# Minibinder design against the putative ribosomal protein YlxQ

Target, YlxQ from Bacillota (possibly a single domain of the protein): MTPNKILSLLGMAQKAGKISGGAFQVEQSVKSKKARLVIISEDMSERSAKQYKDMCSYHKVPLVKYGDMESLGHAIGKEYRAAVAVNDAGFAESLLKLINASDNGGSRING

Starting minibinder, 92 residues: DSPYRLAEEEFHKRLMELADRAQDVEEAVYYAIRKGSASRERIRRFLAQFSRISRQFAQLRRQARSPEDLEYIDRVERRIESITRLLRRLLR

In silico complex, binder last:
């Protein structure tokens, strides 16, 4: 409910039944061609991030980094989630635009 | 219509619930490792949770009727095995 539009939109997508959260569900969504966007947390290990990058590249699913395990988890009603898949084209397009426009990959967010 | 339709729906509900529980534990493991907060006691609790989940998958597997369901269960169990191996190394 904070001013963060991206996390709020993720929550809306979850309520609409359009989110797969967690490593296994994301893998299933990508491989079954349901995923339209994958978001991985910025605090994910390099090894895990590479695995997601390789999988999404192979299946031609856009991948972006955003947030952390706690913020992604909380946005979809979980304690922690390192990865989420957005299974709806409309939500995916809006999230991608917001993430790219916000440049939240570290340049504007201070800890 | 049939008892098969009802049994199939309940089977898939339980399968998805069990897979979701496995994911909750997996994500908690990743978080604990990332934050340096995976104490020996916490690792033992994670292992106990995975052991319980694996036993429930074994029970559910006996009810699986399609190759797709069996393959799904196999993939989740392989994931649990990999994480369990990591956790045991951390206890050394």
């Amino acid at each position: 409910m904070t001013p963060n539009k991206i996390l709020s939109l993720l929550g809306m997508a979850q309520k609409a039944g359009k989110i797969s959260g967690g490593a296994f569900q994301v893998e299933q969504s990508v491989k079954s061609k349901k995923a339209r966007l994958v978001i991985i947390s910025e605090d994910m290990s390099e090894r895990s991030a590479k695995q997601y990058k390789d999988m999404c590249s192979y299946h031609k699913v856009p991948l972006v980094k955003y947030g952390d395990m706690e913020s992604l988890g909380h946005a979809i009603g979980k304690e922690y989630r390192a990865a989420v898949a957005v299974n709806d084209a409309g939500f995916a397009e809006s999230l991608l635009k917001l993430i790219n426009a916000s440049d939240n990959g570290g340049s504007r967010i201070n800890g | 219509d049939s008892p098969y339709r009802l049994a199939e729906e309940e089977f898939h509900k339980r399968l998805m619930e069990l897979a979701d529980r496995a994911q909750d534990v997996e994500e908690a493991v990743y978080y604990a490792i990332r934050k340096g907060s995976a104490s020996r006691e916490r690792i033992r609790r994670f292992l106990a949770q995975f052991s319980r989940i694996s036993r429930q998958f074994a029970q559910l597997r006996r009810q699986a009727r399609s190759p797709e369901d069996l393959e799904y269960i196999d993939r989740v169990e392989r994931r649990i095995e990999s994480i369990t191996r990591l956790l045991r190394r951390l206890l050394r």

The site centred on the target's A23, F24, Q25 and Q28, a helical stretch that follows G21 and G22. Nearby lay a loop carrying K78, Y80 and R81, and beyond it M69, E70 and D43. Helix 1 of the starting binder ran across this surface, with D20 and D24 forming salt bridges to the target's K78 and R81 at one end, and Y31 and R34 reaching the M69, E70 and D43 region at the other. From binder helix 3, Y72, R75, V76 and R79 gathered around the target's F24.

All structures and binding changes described here came from a computational model of the interface, and none was measured. Each design was built on the best one so far, called the template, and compared with it.

## 1. A19V/Q23D

Both changes fell in binder helix 1. A19 had no steady contact with the target, while Q23 packed against the target's F24 and Q25 and hydrogen-bonded to their backbone. The pair was predicted to improve binding, and this design became the template.

V19 now rested on the target's Q25. D23 lay against the target's G22 and F24, and hydrogen-bonded to the backbone of A23, F24 and Q25 as well as the Q25 side chain. The binder's A22 and E26 gained contact with F24, while its Y72 lost it. The first turn of a helix exposes backbone NH groups, which a short, negatively charged side chain is well suited to cap. That may explain the gain, although the valine's share could not be separated.

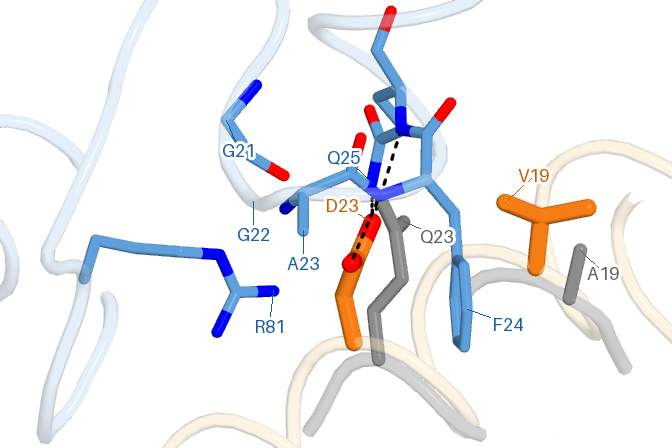
The Q23D and A19V changes near target G22, A23, F24, Q25 and R81, with old side chains in gray, new ones in orange and target residues in blue. Only one of the repeated predictions is pictured each time, with dashes for its possible hydrogen bonds; the discussion ignores those that don't recur across predictions.

## 2. Y30A

The binder's Y30, in helix 1, made no consistent contact with the target. Trimming it to alanine was expected to enhance affinity, and the change was carried forward.

A30 only grazed the target's M69, so the contacts do not explain the gain. Removing an unengaged ring may have let the helix settle more comfortably, and alanine is itself a good helix former.

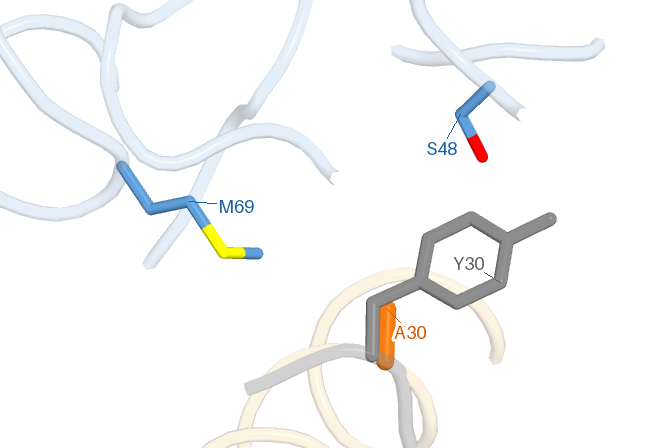
The binder's Y30A change beside target S48 and M69.

## 3. Y31F/R79F

In binder helix 1, Y31 packed against the target's M69, E70 and Y80 and hydrogen-bonded to E70. In helix 3, R79 lay on the target's F24. With phenylalanine at both positions, predicted binding was about the same, and the template stayed.

F31 kept the packing but lacked the hydroxyl needed for the bond to E70, and F79 took over the contact with F24. The ring at position 31 may therefore matter more than its hydroxyl, though a loss at one position could have masked a gain at the other.

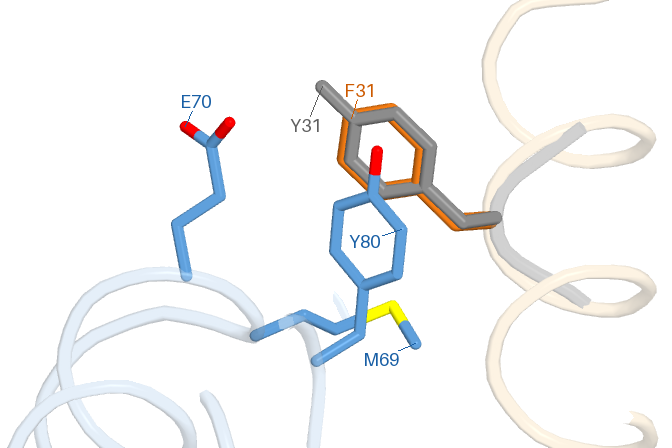
The binder's Y31F change with target M69, E70 and Y80.

## 4. Y72L

In this template, Y72 of binder helix 3 packed against the target's Q28. Leucine in its place was predicted to impair binding, and the change was dropped.

L72 hardly reached Q28. The shorter side chain probably gave up the tyrosine's contact without finding another in this arrangement of the interface.

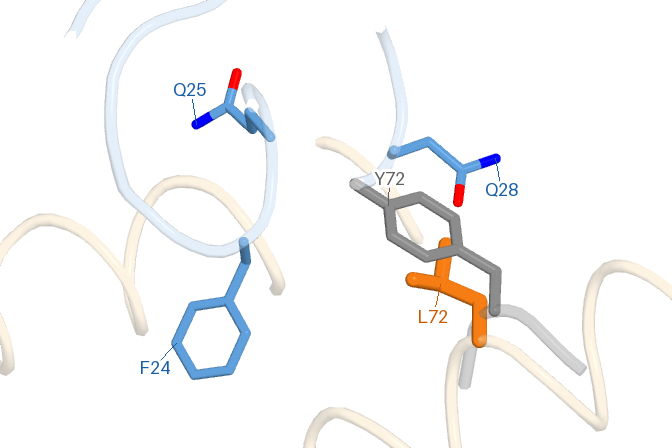
The binder's Y72L change near target F24, Q25 and Q28.

## 5. E27A/R79F

E27, in binder helix 1, packed against the target's Y80 and R81 and hydrogen-bonded to the backbone of A82. The binder's R79 still lay on the target's F24. Together, the changes were expected to enhance affinity greatly, and the design became the new template.

A27 kept a contact with Y80, and F79 covered the target's A23 as well as F24. Elsewhere, the binder's V19 packed on F24 and Q25 and its A30 on M69, while its A22 and E26 left F24. The binder's R75 also no longer sat close to the like charge of the target's K31.

Replacing charged side chains with nonpolar ones plausibly allowed a closer fit with a smaller cost for shedding water. R79F had brought no net gain alongside Y31F, which hints that E27A or the combination mattered, but neither change was tested alone.

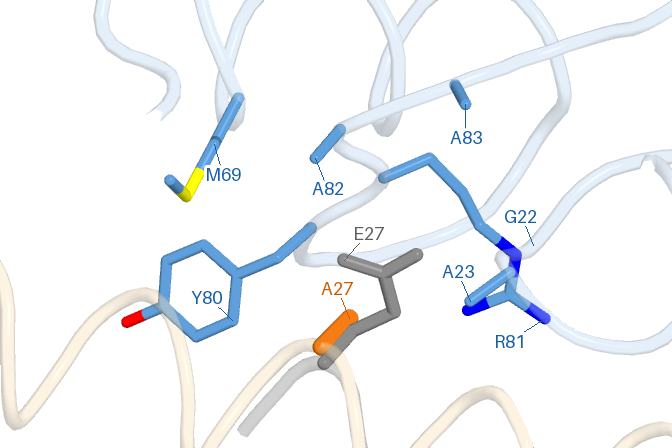
The binder's E27A change among target A23, M69, Y80, R81 and A82.

## 6. V19I

The binder's V19 in helix 1 rested on the target's F24 and Q25. Lengthening it to isoleucine left the expected affinity essentially unchanged, so valine remained.

I19 touched the same residues. There seemed to be room for the extra carbon, but no new surface for it to cover.

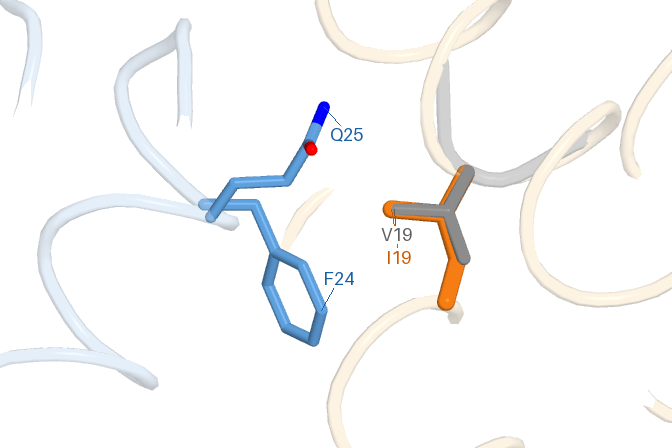
The binder's V19I change against target F24 and Q25.

## 7. Y72L

This change was tried again on the newer template, where the binder's Y72 packed against both F24 and Q28 of the target. This time it was predicted to make little difference to binding, and it was not adopted.

L72 held on to F24 but not Q28, and the binder's A30 lost its packing on the target's M69. Unlike in design 4, the leucine had an aromatic ring to lean on, which may explain why it was tolerated. The same change can fare differently once its surroundings have shifted.

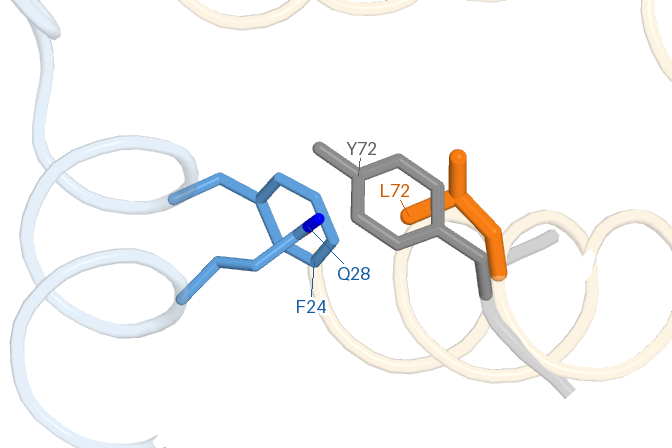
The binder's Y72L change with target F24 and Q28.

## 8. D23W/A28I

The binder's D23 packed on the target's G22 and F24 and held the hydrogen bonds to the backbone of A23 through Q25. Farther along helix 1, the binder's A28 just brushed the target's Y80. Enlarging both was predicted to impair binding severely, and the template was kept.

The model found no reliable placement for this binder, so no new contacts could be read. Tryptophan is bulky and cannot accept hydrogen bonds as a carboxylate does, which makes it a likely cause, although the isoleucine may have contributed.

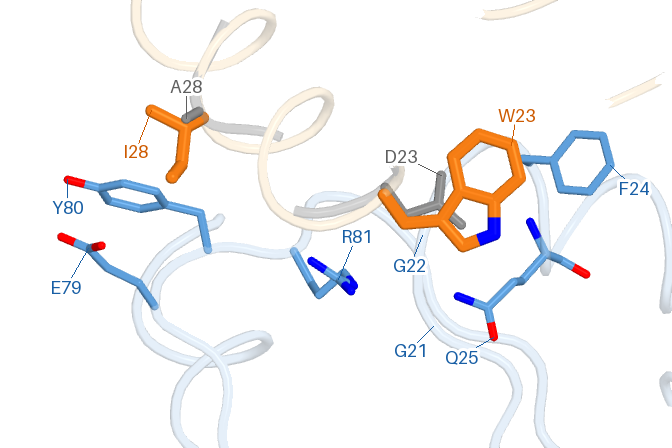
The D23W and A28I variant laid onto the template's pose, near target G22, F24, Q25, Y80 and R81.

## 9. D23N/R34F

Here the binder's D23, bonded to the start of the target helix, became its neutral amide counterpart. R34, which hydrogen-bonded from helix 1 to the backbone of the target's D43, became phenylalanine. A large reduction in affinity was expected, and neither change was kept.

N23 retained only the packing on G22 and the bond to the F24 backbone, while F34 rested against D43 without a hydrogen bond. The binder also lost the bond from D20 to the target's Q25, the salt bridge from D24 to K78 and the packing of Y72 on Q28. Asparagine is nearly the size of aspartate, so the thinner network suggests that charge and a second accepting oxygen matter here. R34F could not be ruled out as a contributor.

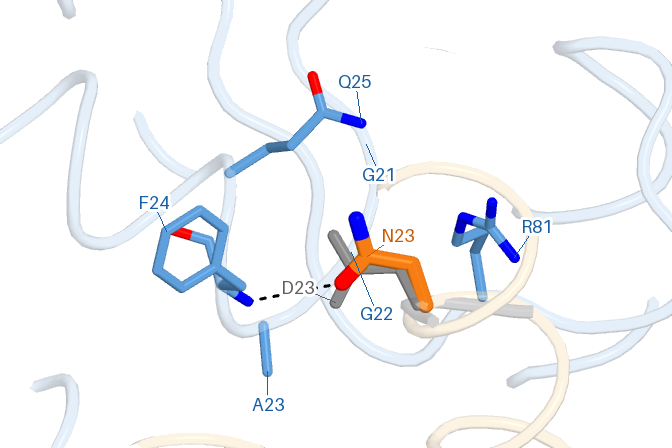
The binder's D23N change beside target G22, A23, F24, Q25 and R81.

## 10. Y72K/R75E

In binder helix 3, Y72 packed on the target's F24 and Q28, and R75 packed on F24 and hydrogen-bonded to Q28. Predicted binding hardly moved when both were replaced, and the template stood.

K72 made only glancing contact with F24 and Q28. E75 still lay against F24 but had no bond to Q28. This template apparently depended little on the contacts with Q28, or on the charge at position 75.

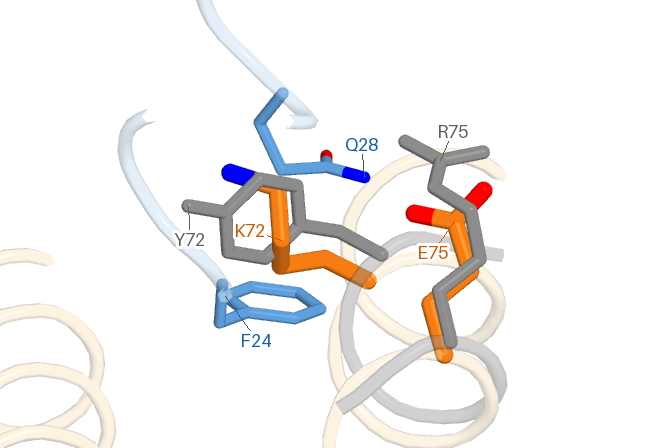
The binder's R75E and Y72K changes near target F24 and Q28.

## 11. D23H/E26Y

The binder's D23 capped the target helix, and E26, a turn along helix 1, lightly touched the target's A23. Putting rings at both positions was expected to reduce affinity sharply, so the design was set aside.

H23 packed on the target's G22, F24 and Q25 and bonded to the backbone of F24 and Q25, but the bonds to the A23 backbone and the Q25 side chain were gone. Y26 packed on A23. Meanwhile, the binder's V19 left F24, its D20 lost the bond to Q25 and its D24 lost the salt bridge to K78. The added bulk probably displaced this part of helix 1, with histidine an incomplete substitute for the carboxylate, though the two changes were not separated.

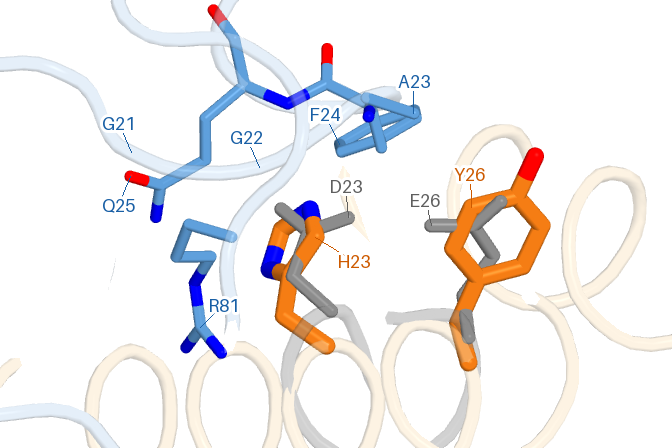
The binder's D23H and E26Y changes around target G22, A23, F24 and Q25.

## 12. V76I/F79T

V76 and F79 of binder helix 3 both lay against the target's F24, and F79 also covered A23. The pair of changes was predicted to be roughly neutral for binding and was not carried forward.

I76 and T79 each packed on F24. The binder's A22 and E26 came onto that ring as its V19 and R75 came off, and E26 picked up the target's A23. Neighbouring residues thus seemed able to share out the same surface differently, without needing an aromatic side chain at position 79.

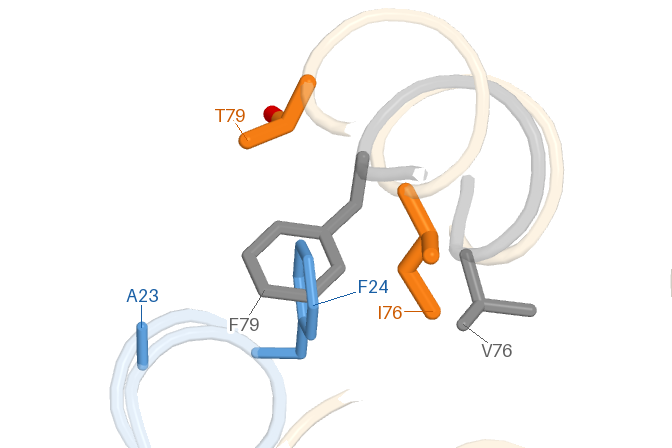
The binder's F79T and V76I changes with target A23 and F24.

## 13. V19I/R34K

These changes lay at opposite ends of the helix 1 contact surface, where the binder's V19 packed on the target's F24 and Q25 and its R34 bonded to the backbone of D43. No clear shift in affinity was expected, and the template was retained.

I19 again matched the valine's contacts. K34 rested on D43 without the hydrogen bond, and the binder's A30 slipped off the target's M69. Since V19I alone had been neutral, the arginine's bond probably contributed little.

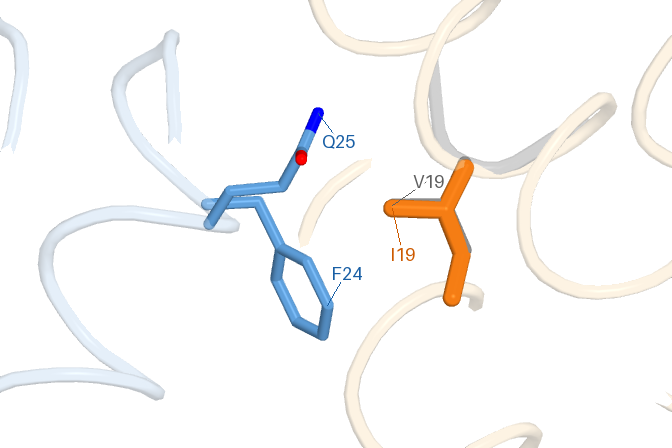
The binder's V19I change near target F24 and Q25.

## 14. R75K

The binder's R75 in helix 3 lay on the target's F24 and hydrogen-bonded to Q28. Lysine was predicted neither to improve nor to impair binding appreciably, so arginine stayed.

K75 kept the packing and lost the bond. This single change supported the inference that the bond to Q28 was dispensable, perhaps because water could satisfy those groups about as well.

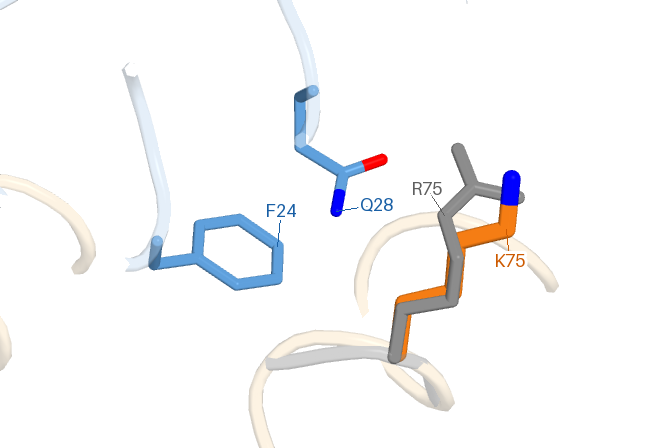
The binder's R75K change beside target F24 and Q28.

## 15. D20S/R75D

D20, in binder helix 1, formed salt bridges with the target's K78 and R81 and a hydrogen bond with Q25. The binder's R75 contacted the target's F24 and Q28 as before. Expected affinity stayed near that of the template, which remained in place.

S20 kept only a hydrogen bond to K78, D75 packed on F24, and the binder's A30 lost its packing on the target's M69. The salt bridges from position 20 appeared to be expendable, possibly because the binder's D24 still offered a negative charge to the same loop.

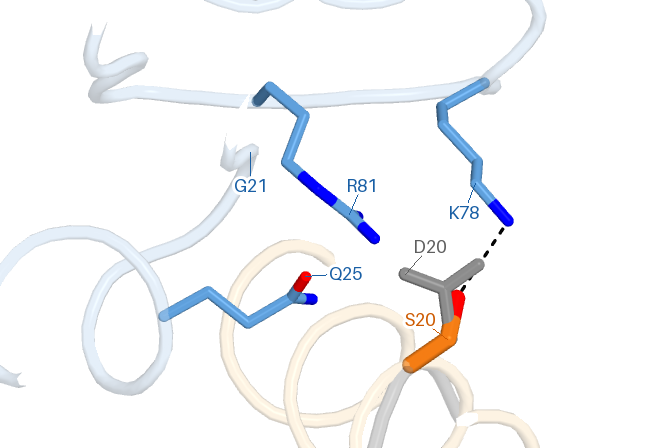
The binder's D20S change near target G21, Q25, K78 and R81.

## 16. R34Y/R75K

The binder's R34 hydrogen-bonded to the backbone of the target's D43, and its R75 bonded to Q28 while lying on F24. Replacing both arginines had little predicted effect on binding, and neither change was adopted.

Y34 packed on D43 and K75 on F24, with both hydrogen bonds gone. That position 34 accepted an aromatic ring here makes D23N the likelier source of the loss in design 9.

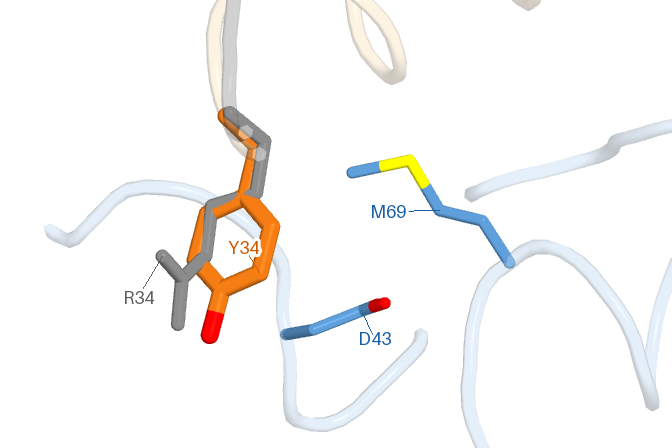
The binder's R34Y change with target D43 and M69.

## 17. D23V/V76L

The binder's D23 was bonded to the backbone of the target's A23, F24 and Q25, while V76 packed on F24 from helix 3. This combination was expected to reduce affinity heavily and was discarded.

No dependable bound arrangement emerged. Valine is compact but has no side-chain hydrogen-bond acceptor, so it would leave the target's backbone groups without a partner. That seems the likelier problem, though V76L was not tested separately.

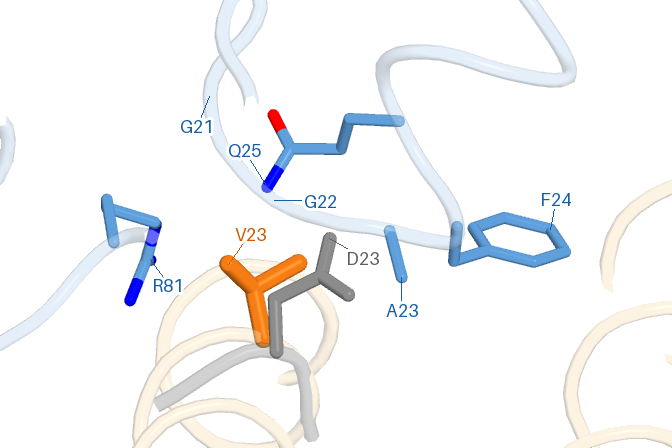
The D23V variant laid onto the template's pose, beside target G22, A23, F24 and Q25.

## 18. D23F

The binder's D23, with its packing on the target's G22 and F24 and its hydrogen bonds to the start of the helix, was changed alone. Phenylalanine was predicted to impair binding drastically, and the template was unchanged.

The model could not place the binder with any confidence, and this time the loss belonged to position 23 alone. Although the target's F24 offered an aromatic neighbour, the new ring presumably crowded the site and removed the cap. Every replacement of this aspartate fitted a need for a short, charged acceptor.

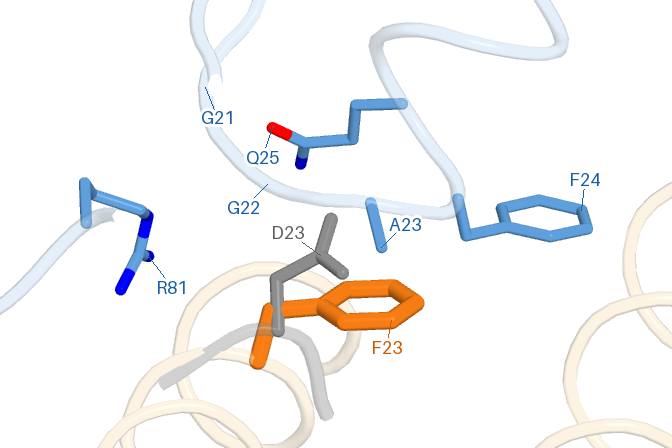
The D23F variant near target G22, A23, F24, Q25 and R81.

## The best design and what the target favors

Design 5 was the best overall, carrying A19V/Q23D/E27A/Y30A/R79F relative to the start. It was predicted to bind far better than the starting minibinder, and its interface was modelled with confidence.

Final sequence: DSPYRLAEEEFHKRLMELVDRADDVEAAVAYAIRKGSASRERIRRFLAQFSRISRQFAQLRRQARSPEDLEYIDRVERFIESITRLLRRLLR

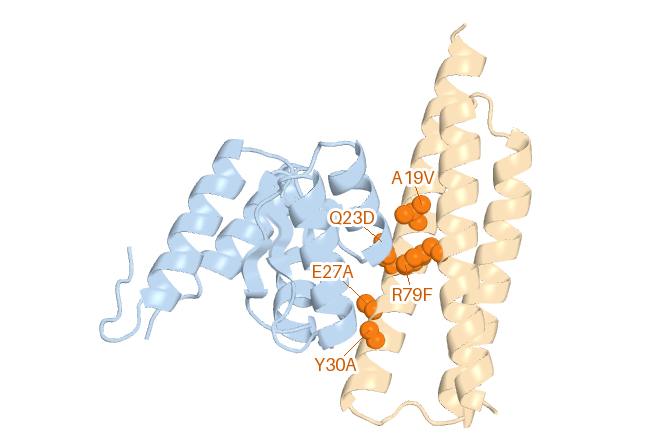
The whole final complex, with the target in pale blue, the binder in pale orange and the side chains that differ from the start as orange spheres.

Above all, the predictions favored aspartate at binder position 23, hydrogen-bonded to the backbone of the target's A23, F24 and Q25. Every design that replaced it, whether with asparagine, histidine, valine, phenylalanine or tryptophan, fared far worse, although only phenylalanine was tested alone.

Around that anchor, they favored covering the target's F24 from binder positions 19, 72, 75, 76 and 79. Valine or isoleucine served at 19 and 76, and phenylalanine or threonine at 79 in the combinations tried. Tyrosine was the safer choice at 72, where leucine was tolerated in only one of two templates. Facing the target's Y80 and M69, the predictions favored alanine at binder positions 27 and 30, with an aromatic ring at 31.

The polar contacts from binder positions 20, 34 and 75 were more forgiving, and no replacement there brought a predicted gain. The binder's D24, paired with the target's K78 and R81, was never varied and is reasonable to keep. The things to avoid are a return to bulk at position 30, probably a return to the charged pair at 27 and 79, and especially any neutral or larger substitute for the aspartate at 23.